Biochemist: The target is a bacterial DUF4325 domain-containing protein.

Target sequence: MKIVIKDTFSKDYITREAGEKLRNMIIQSNEVLTIDFSNTKIASTSFFDEAFAKLSDEKIQKKWKDFICIININELDKKLLIQITKNRNVDLF

Starting minibinder: HKKEKKKKFKKYAKKLAKKLAKLFIKLAKKEKDKEKKKDIMMDVLDIFLFELYKYIDENIEEEDHEEFKMIAFAILVPLNNFMNAYIANQ

In silico complex, binder last:
Amino acid sequence: MKIVIKDTFSKDYITREAGEKLRNMIIQSNEVLTIDFSNTKIASTSFFDEAFAKLSDEKIQKKWKDFICIININELDKKLLIQITKNRNVDLF
Amino acid sequence: HKKEKKKKFKKYAKKLAKKLAKLFIKLAKKEKDKEKKKDIMMDVLDIFLFELYKYIDENIEEEDHEEFKMIAFAILVPLNNFMNAYIANQ
Repeated sequence: MKIVIKDTFSKDYITREAGEKLRNMIIQSNEVLTIDFSNTKIASTSFFDEAFAKLSDEKIQKKWKDFICIININELDKKLLIQITKNRNVDLF
Repeated sequence: HKKEKKKKFKKYAKKLAKKLAKLFIKLAKKEKDKEKKKDIMMDVLDIFLFELYKYIDENIEEEDHEEFKMIAFAILVPLNNFMNAYIANQ
């Protein structure tokens, strides 16, 4: 299954609300999710925290790097994502 | 000159990081729950980036924005590590 961030969240993909929605989609999925960051510039700790780092708080725990495939993420956003998820001990790479 | 703009930006960013580190301590001290302390930490990081991106938009040529955003990230890292260490020692 593939989620294209720009298509799914339109202009508001940098909010905590958008991040929470994405986290719920991840939790509800029964299959590997490919999350495509094409044409986005997130540059937001809040979105990455809500969407990915807070997976640490969910009842269902998985090896998230085996279920989440992140593609087309720019260098800055990837660095932010790695740092933010590390803050809550979530490993996506 | 670009080198002078980098020096000025770094000085501003480091001053902001120190100010936000103090704000973090003030807010996190009042909060007993470590997970809520992490929420405060993430909000502080968000404020840090927001203020630096505003500075970049107002003062830096568009062709240099990505480079300066990377500098902002480099300064974010020690602020992030400080707040994590603070939480871990509570």

Structural biologist: All structures and binding effects here are inferred by computation, not measured.

Biochemist: The first round makes D39N and L45F in the binder's second helix. D39 forms salt bridges with target K54 and R88 while sitting near target D49, and L45 rests on target T45. How does binding shift, if at all?

Structural biologist: It is predicted to shift downward, so the starting design remains the current lead. N39 hydrogen-bonds to the same basic residues, and F45 still meets T45. Losing the charge attraction may outweigh any relief from D49, though the bulkier phenylalanine could also contribute.

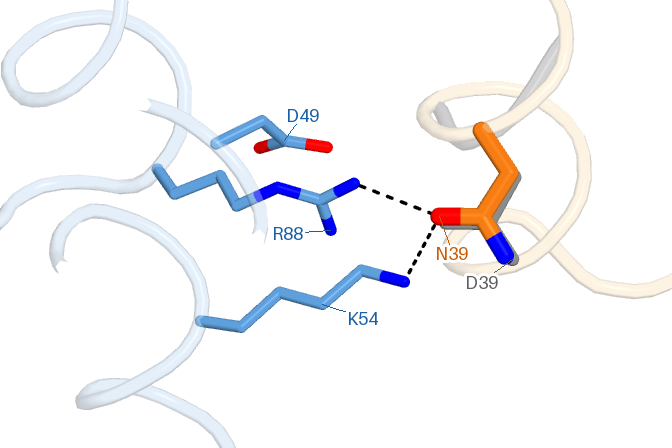
Close-up of D39N with target D49, K54 and R88, showing the old side chain in gray, the new one in orange and target residues in blue. Dashes in these pictures mark polar contacts in a single prediction; the text counts only contacts that most of the models share.

Biochemist: Next come L45A and D46N. L45 lies against target T45, while D46 hydrogen-bonds to that residue's backbone and to the T45 and S46 side chains. What is the expected outcome?

Structural biologist: Likely much impaired relative to the lead. A45 still touches T45, but N46 keeps only hydrogen bonds involving backbone. An amide probably cannot match a carboxylate at gathering these hydroxyls, and alanine offers less packing surface.

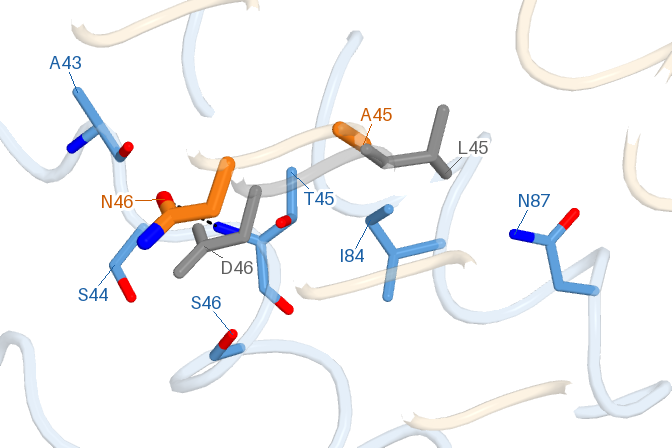
Close-up of D46N and L45A with target A43, S44, T45, S46, I84 and N87.

Biochemist: Take L49N with N84E. L49 packs against target L80, and N84, in the third helix, hydrogen-bonds to target N87. What happens to binding?

Structural biologist: Predicted binding stays about put, and the lead is unchanged. N49 hydrogen-bonds to the backbone of target A43, E84 only grazes N87, and binder D46 gains a salt bridge with target R16. New polar contacts may offset the losses.

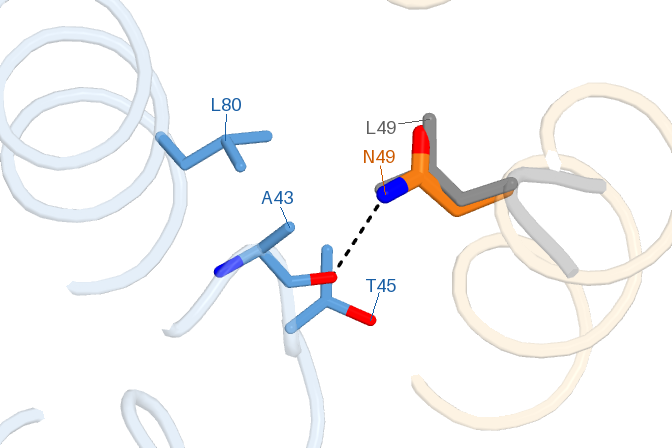
Close-up of L49N with target A43, T45 and L80.

Biochemist: Does binding shift with F73L and N84V? F73 lies across target L76, K79 and L80, and N84 has its hydrogen bond to target N87.

Structural biologist: The prediction shifts upward, and this becomes the current lead. L73 keeps K79 and L80, while V84 hardly reaches N87. Elsewhere, binder D39 trades its salt bridge with target R88 for one with R16, and binder M42 settles against target T45. The interface may be seating differently, but neither replacement can be credited alone.

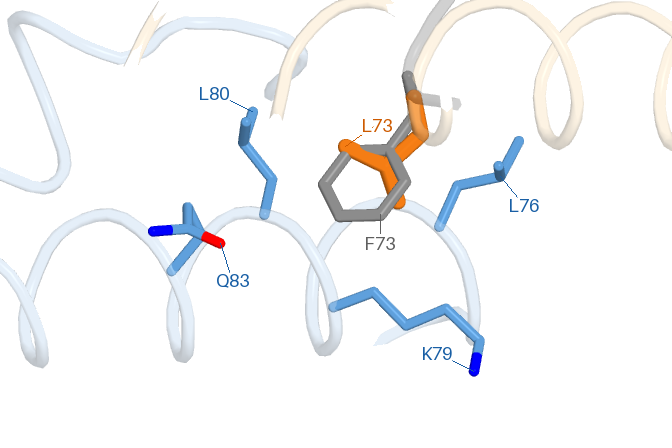
Close-up of F73L with target L76, K79, L80 and Q83.

Biochemist: What do you expect from E66M and V77Y? These third-helix residues only brush target L76 and Q83, respectively.

Structural biologist: Binding is likely impaired, so both are dropped. M66 now packs against L76 and Y77 against Q83, but binder D39 loses its packing with target R16, as does binder M42 with target T45. Extra bulk at the edge may disturb the central fit.

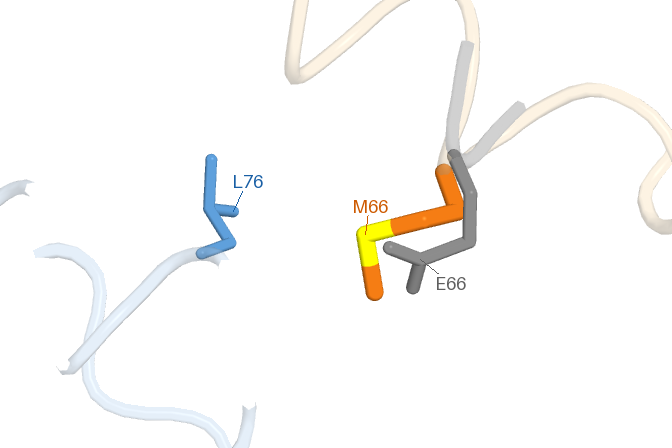
Close-up of E66M with target L76.

Biochemist: Suppose we combine M42G, L45F and N80M. M42 packs on target T45, D49 and I84, L45 meets target T45, and N80 touches target Q83 while hydrogen-bonding to N87. What happens?

Structural biologist: Predicted binding decreases sharply. The model cannot place the binder with confidence, so there are no new contacts to interpret. Glycine removes a central side chain and tends to destabilize helices, making it a plausible cause among the three.

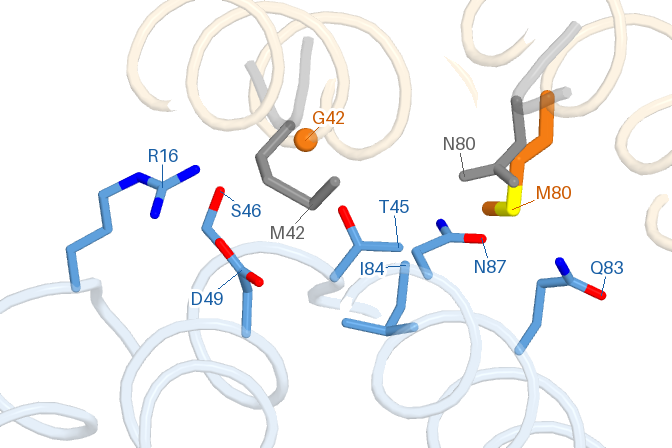
Close-up of M42G and N80M with target R16, T45, S46, D49, Q83, I84 and N87.

Biochemist: How does binding shift with K38W, M42Q and L49M? K38 lies against the similarly charged target R88, M42 spans target T45, D49 and I84, and L49 meets target L80.

Structural biologist: Downward, by the prediction. W38 packs against N87 and R88. Q42 hydrogen-bonds to T45 but loses I84, and M49 leaves L80, just skimming target A43. Binder D39 also loses its salt bridge with target K54. The added contacts may not repay those losses.

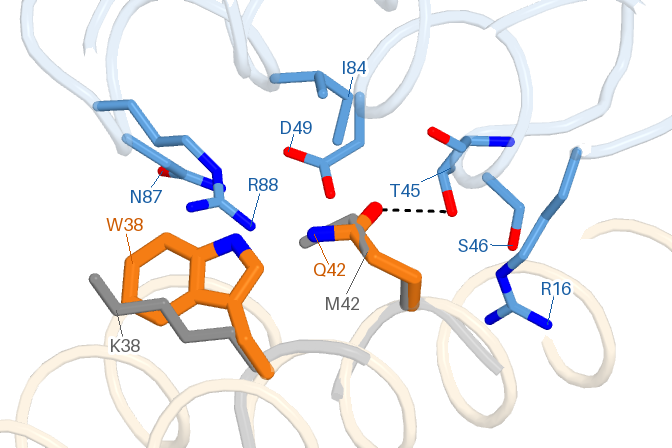
Close-up of M42Q and K38W with target R16, T45, S46, D49, I84, N87 and R88.

Biochemist: And the expected outcome of M42N with L49W, starting from those same methionine and leucine contacts?

Structural biologist: Likely far poorer than the lead. N42 hydrogen-bonds to target D49 but no longer packs on T45 or I84, while W49 keeps target L80. As with glutamine, the loss of I84 suggests that position 42 needs nonpolar reach, although tryptophan's bulk may hurt too.

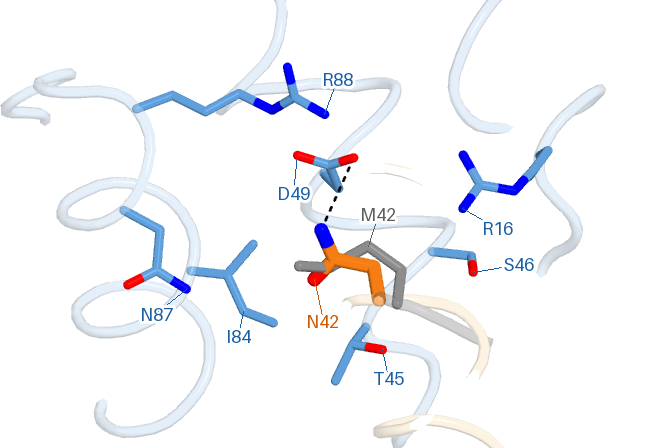
Close-up of M42N with target R16, T45, S46, D49, I84, N87 and R88.

Biochemist: Now M70W and L76M, in the third helix. M70 covers target E75, L76 and K79, and the binder's own L76 lightly touches target L80. What happens to binding?

Structural biologist: It decreases in the model. W70 covers the same residues and M76 packs against L80, but binder D39 loses its packing and backbone hydrogen bond with target R16. The new side chains may nudge the binder out of its preferred position.

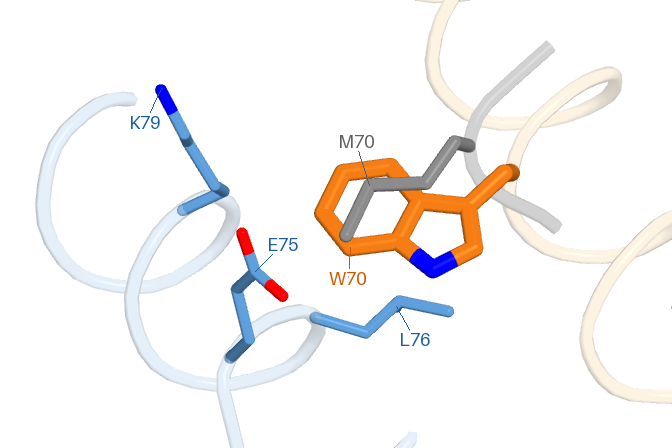
Close-up of M70W with target E75, L76 and K79.

Biochemist: Is there a shift with M70E, L73F and V84D? M70 sits on that same patch, L73 contacts target K79 and L80, and V84 grazes target N87.

Structural biologist: No real shift is predicted, so the lead stands. E70 forms a salt bridge with K79 and still touches target L76, F73 packs against K79, and D84 remains marginal. Charge pairing may compensate for reduced packing.

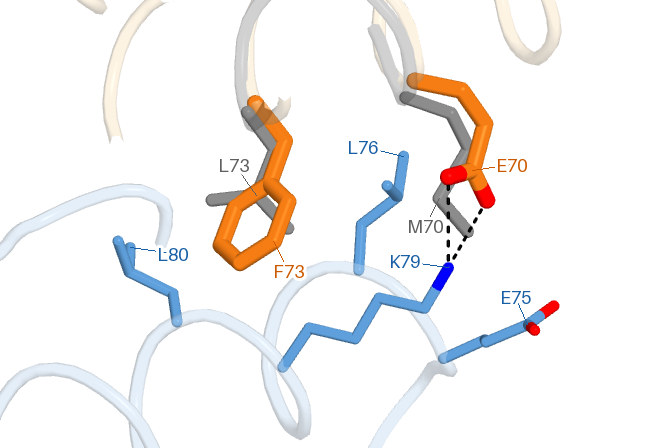
Close-up of M70E and L73F with target E75, L76, K79 and L80.

Biochemist: What is expected of K5L, K38R and E51I? K38 lies against target R88, whereas K5, in the first helix, and E51, in the second, have no stable target contact.

Structural biologist: Binding is likely improved, and all three enter the current lead. R38 remains near R88 without packing on it, L5 and I51 make no lasting contact, and binder D46 adds packing against target S44. These contacts explain little. The hydrophobic replacements might stabilize the binder's own fold.

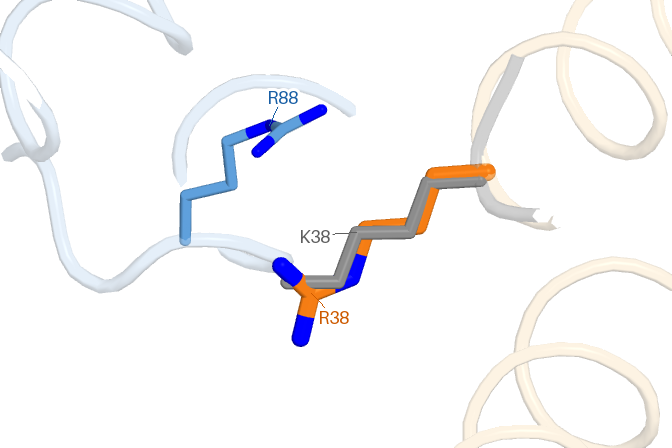
Close-up of K38R with target R88.

Biochemist: Consider I51D, L73F and N80F. I51 is off the interface, L73 now rests on target L76, and N80 contacts target Q83 and hydrogen-bonds to N87. What happens?

Structural biologist: Predicted binding decreases. D51 stays clear of the target, F73 spreads over L76, K79 and L80, and F80 packs against Q83 and N87 without the hydrogen bond. Since F73 also appears in a neutral round, I suspect that lost bond or the aspartate, a poor helix former.

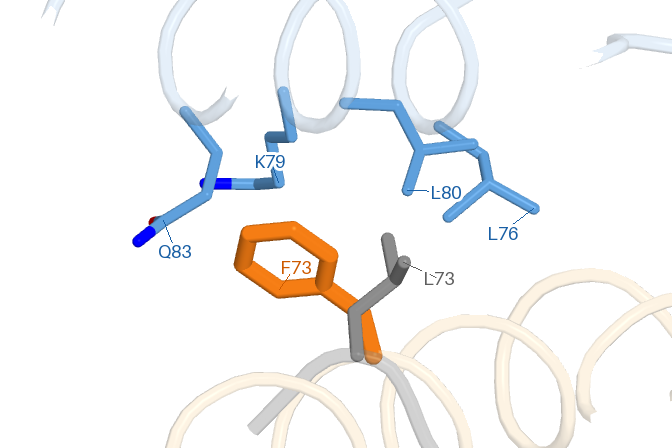
Close-up of L73F with target L76, K79, L80 and Q83.

Biochemist: How about D39E, L45Y and E66A? D39 bridges target R16 and K54 near acidic D49 and E50, L45 meets target T45, and E66 skims target E75 and L76. Does binding shift?

Structural biologist: The prediction shifts steeply downward. E39 keeps K54 but loses R16, Y45 reaches target I84 and hydrogen-bonds to N87, and A66 barely meets L76. Glutamate preserves the charge, so side-chain length may matter at 39, though the tyrosine could equally be crowding the interface.

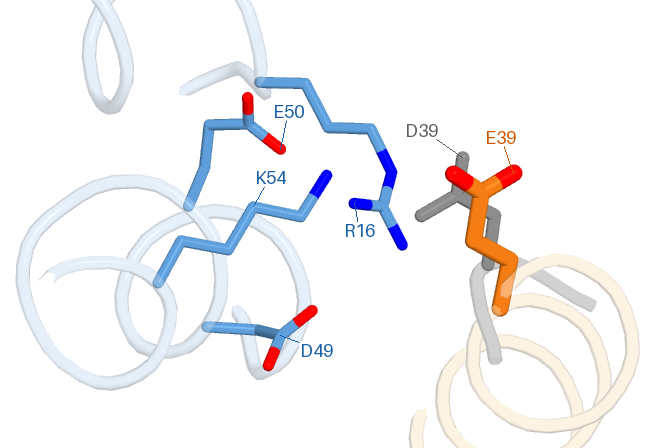
Close-up of D39E with target R16, D49, E50 and K54.

Biochemist: What is the expected outcome of L73F and V84N? They restore the starting residues, where L73 touches target L76 and V84 just reaches target N87.

Structural biologist: Likely comparable, so the lead keeps leucine and valine. F73 contacts target K79, L80 and Q83, and N84 packs against N87. The pair's earlier advantage does not show in this background, which suggests both positions are fairly permissive.

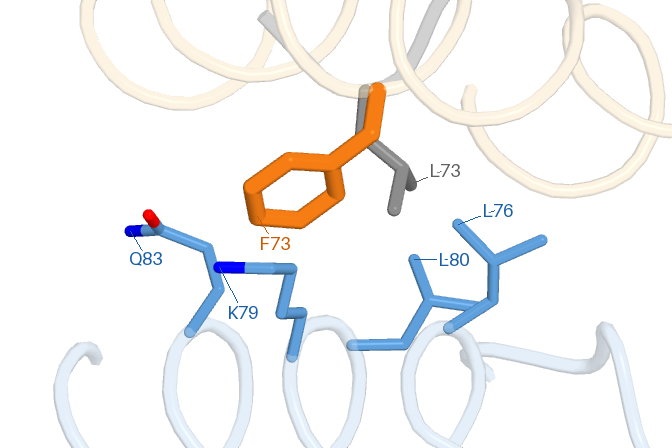
Close-up of L73F with target L76, K79, L80 and Q83.

Biochemist: Suppose we introduce R38T and D43N. R38 sits near target R88, and D43 forms a salt bridge with target R16. What happens to binding?

Structural biologist: It decreases greatly in the prediction. T38 scarcely touches R88, and N43 holds R16 through a hydrogen bond instead. Moving a positive charge away from R88 should cost little electrostatically, so the lost salt bridge is the likelier cause, though it is not isolated.

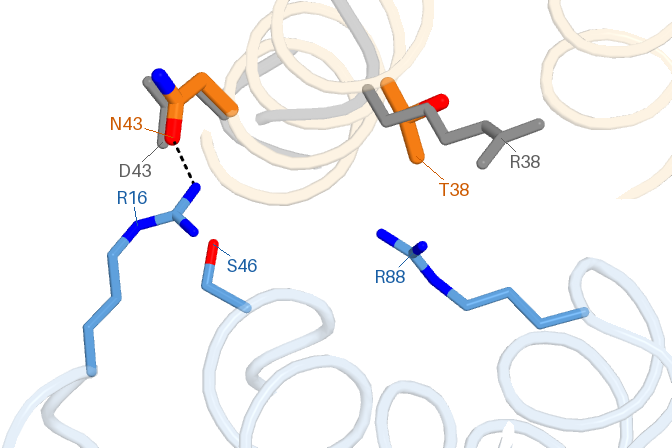
Close-up of D43N and R38T with target R16, S46 and R88.

Biochemist: Which way does binding shift with D43P, Y53F and N80Y? D43 pairs with target R16, Y53 packs on target A43, and N80 engages target Q83 and N87.

Structural biologist: Far downward, as modelled. P43 only grazes R16 and S46, F53 keeps A43 and adds target L76, and Y80 packs on Q83 and I84 without bonding to N87. Two polar anchors disappear, and proline probably distorts the second helix as well.

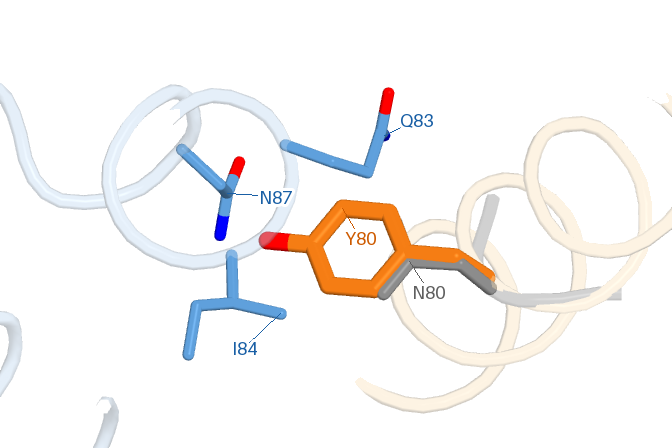
Close-up of N80Y with target Q83, I84 and N87.

Biochemist: What do you expect from L45A with N80G? L45 rests on target T45, and N80 again has target Q83 and N87.

Structural biologist: Binding is likely severely impaired. A45 still touches T45, but G80 makes no stable contact. Reduced packing, the missing hydrogen bond and a more flexible helix could all contribute.

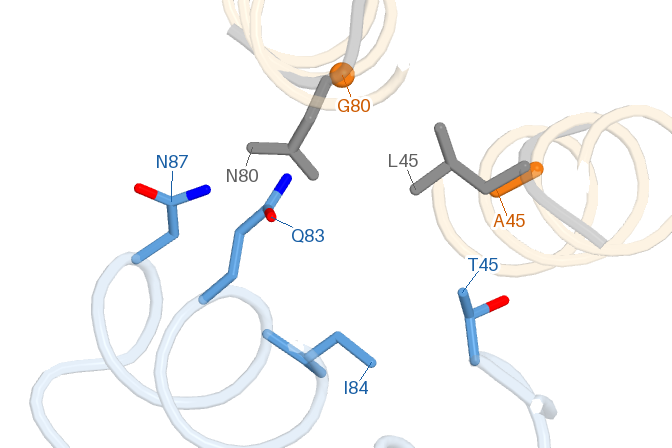
Close-up of L45A and N80G with target T45, Q83, I84 and N87.

Biochemist: Take D46H, M70F and N81L. D46 packs against target S44 and T45 and hydrogen-bonds to both backbone and side chain of T45 and S46. M70 covers target E75, L76 and K79, and N81 brushes target Q83. What happens?

Structural biologist: Predicted binding decreases heavily. H46 retains only a hydrogen bond from its backbone to T45, F70 keeps the methionine's partners, and L81 loses touch. Together with the asparagine result, this suggests that the target site needs a compact carboxylate.

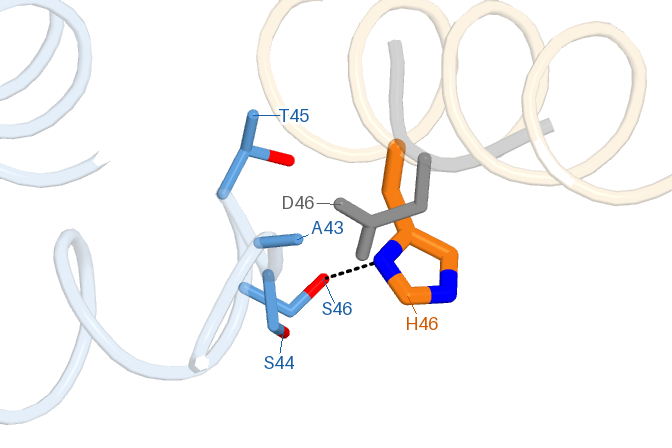
Close-up of D46H with target A43, S44, T45 and S46.

Biochemist: Does binding shift with H1N and F9I? H1 is at the binder's N-terminus and F9 in its first helix, and neither has a steady target contact.

Structural biologist: It is predicted to shift upward, making this the current lead. Neither new residue holds a target contact. Binder E66 now packs against target L76, while binder D39 loses its salt bridge with target R16 but still touches it. The contacts do not explain the gain, which may be an indirect effect of the fold.

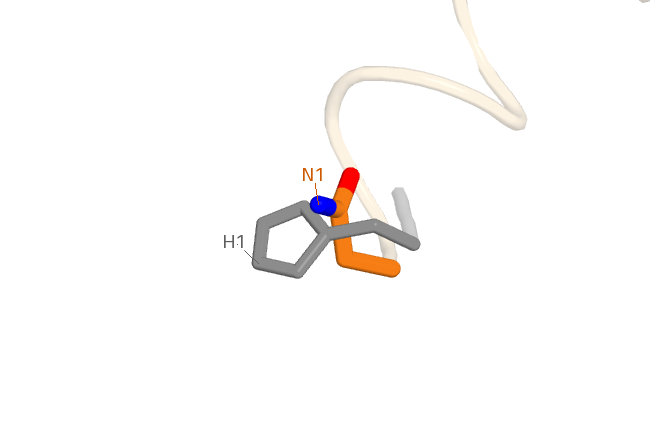
Close-up of H1N, with no target residue near enough to be drawn.

Biochemist: Which design is best overall?

Structural biologist: That one, carrying H1N, K5L, F9I, K38R, E51I, F73L and N84V. Its interface is confidently modelled, and it is predicted to bind far better than the starting design.

Final sequence: NKKELKKKIKKYAKKLAKKLAKLFIKLAKKEKDKEKKRDIMMDVLDIFLFILYKYIDENIEEEDHEEFKMIALAILVPLNNFMVAYIANQ

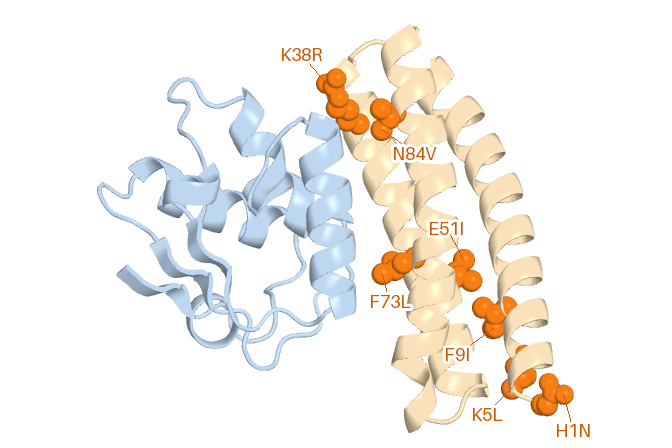
The whole final complex, with the target in pale blue, the binder in pale orange and side chains that differ from the start as orange spheres.

Biochemist: So what does this target want from a binder?

Structural biologist: The predictions favor aspartates along the second helix: D46 for target T45 and S46, D43 for target R16, and D39 for target K54 and R16. Binder E35 adds a salt bridge with target R88. They also favor flexible, nonpolar M42 reaching target I84, medium-sized L45 against target T45, and N80 hydrogen-bonding to target N87. Because replacements come in groups, each assignment is an inference.

The binder's L49, M70 and L73 cover the target surface around L76, K79 and L80 with more latitude. Asparagine at 49, glutamate at 70 and phenylalanine at 73 each appear in neutral rounds, and binder position 84 accepts varied side chains. Positions away from the interface are worth exploring too.

The predictions argue against neutralizing those aspartates, putting polar residues at 42, shrinking or enlarging 45, and placing glycine or proline in the contact helices. They also discourage adding bulky aromatics merely to gain contact, since more touching repeatedly accompanies weaker predicted binding.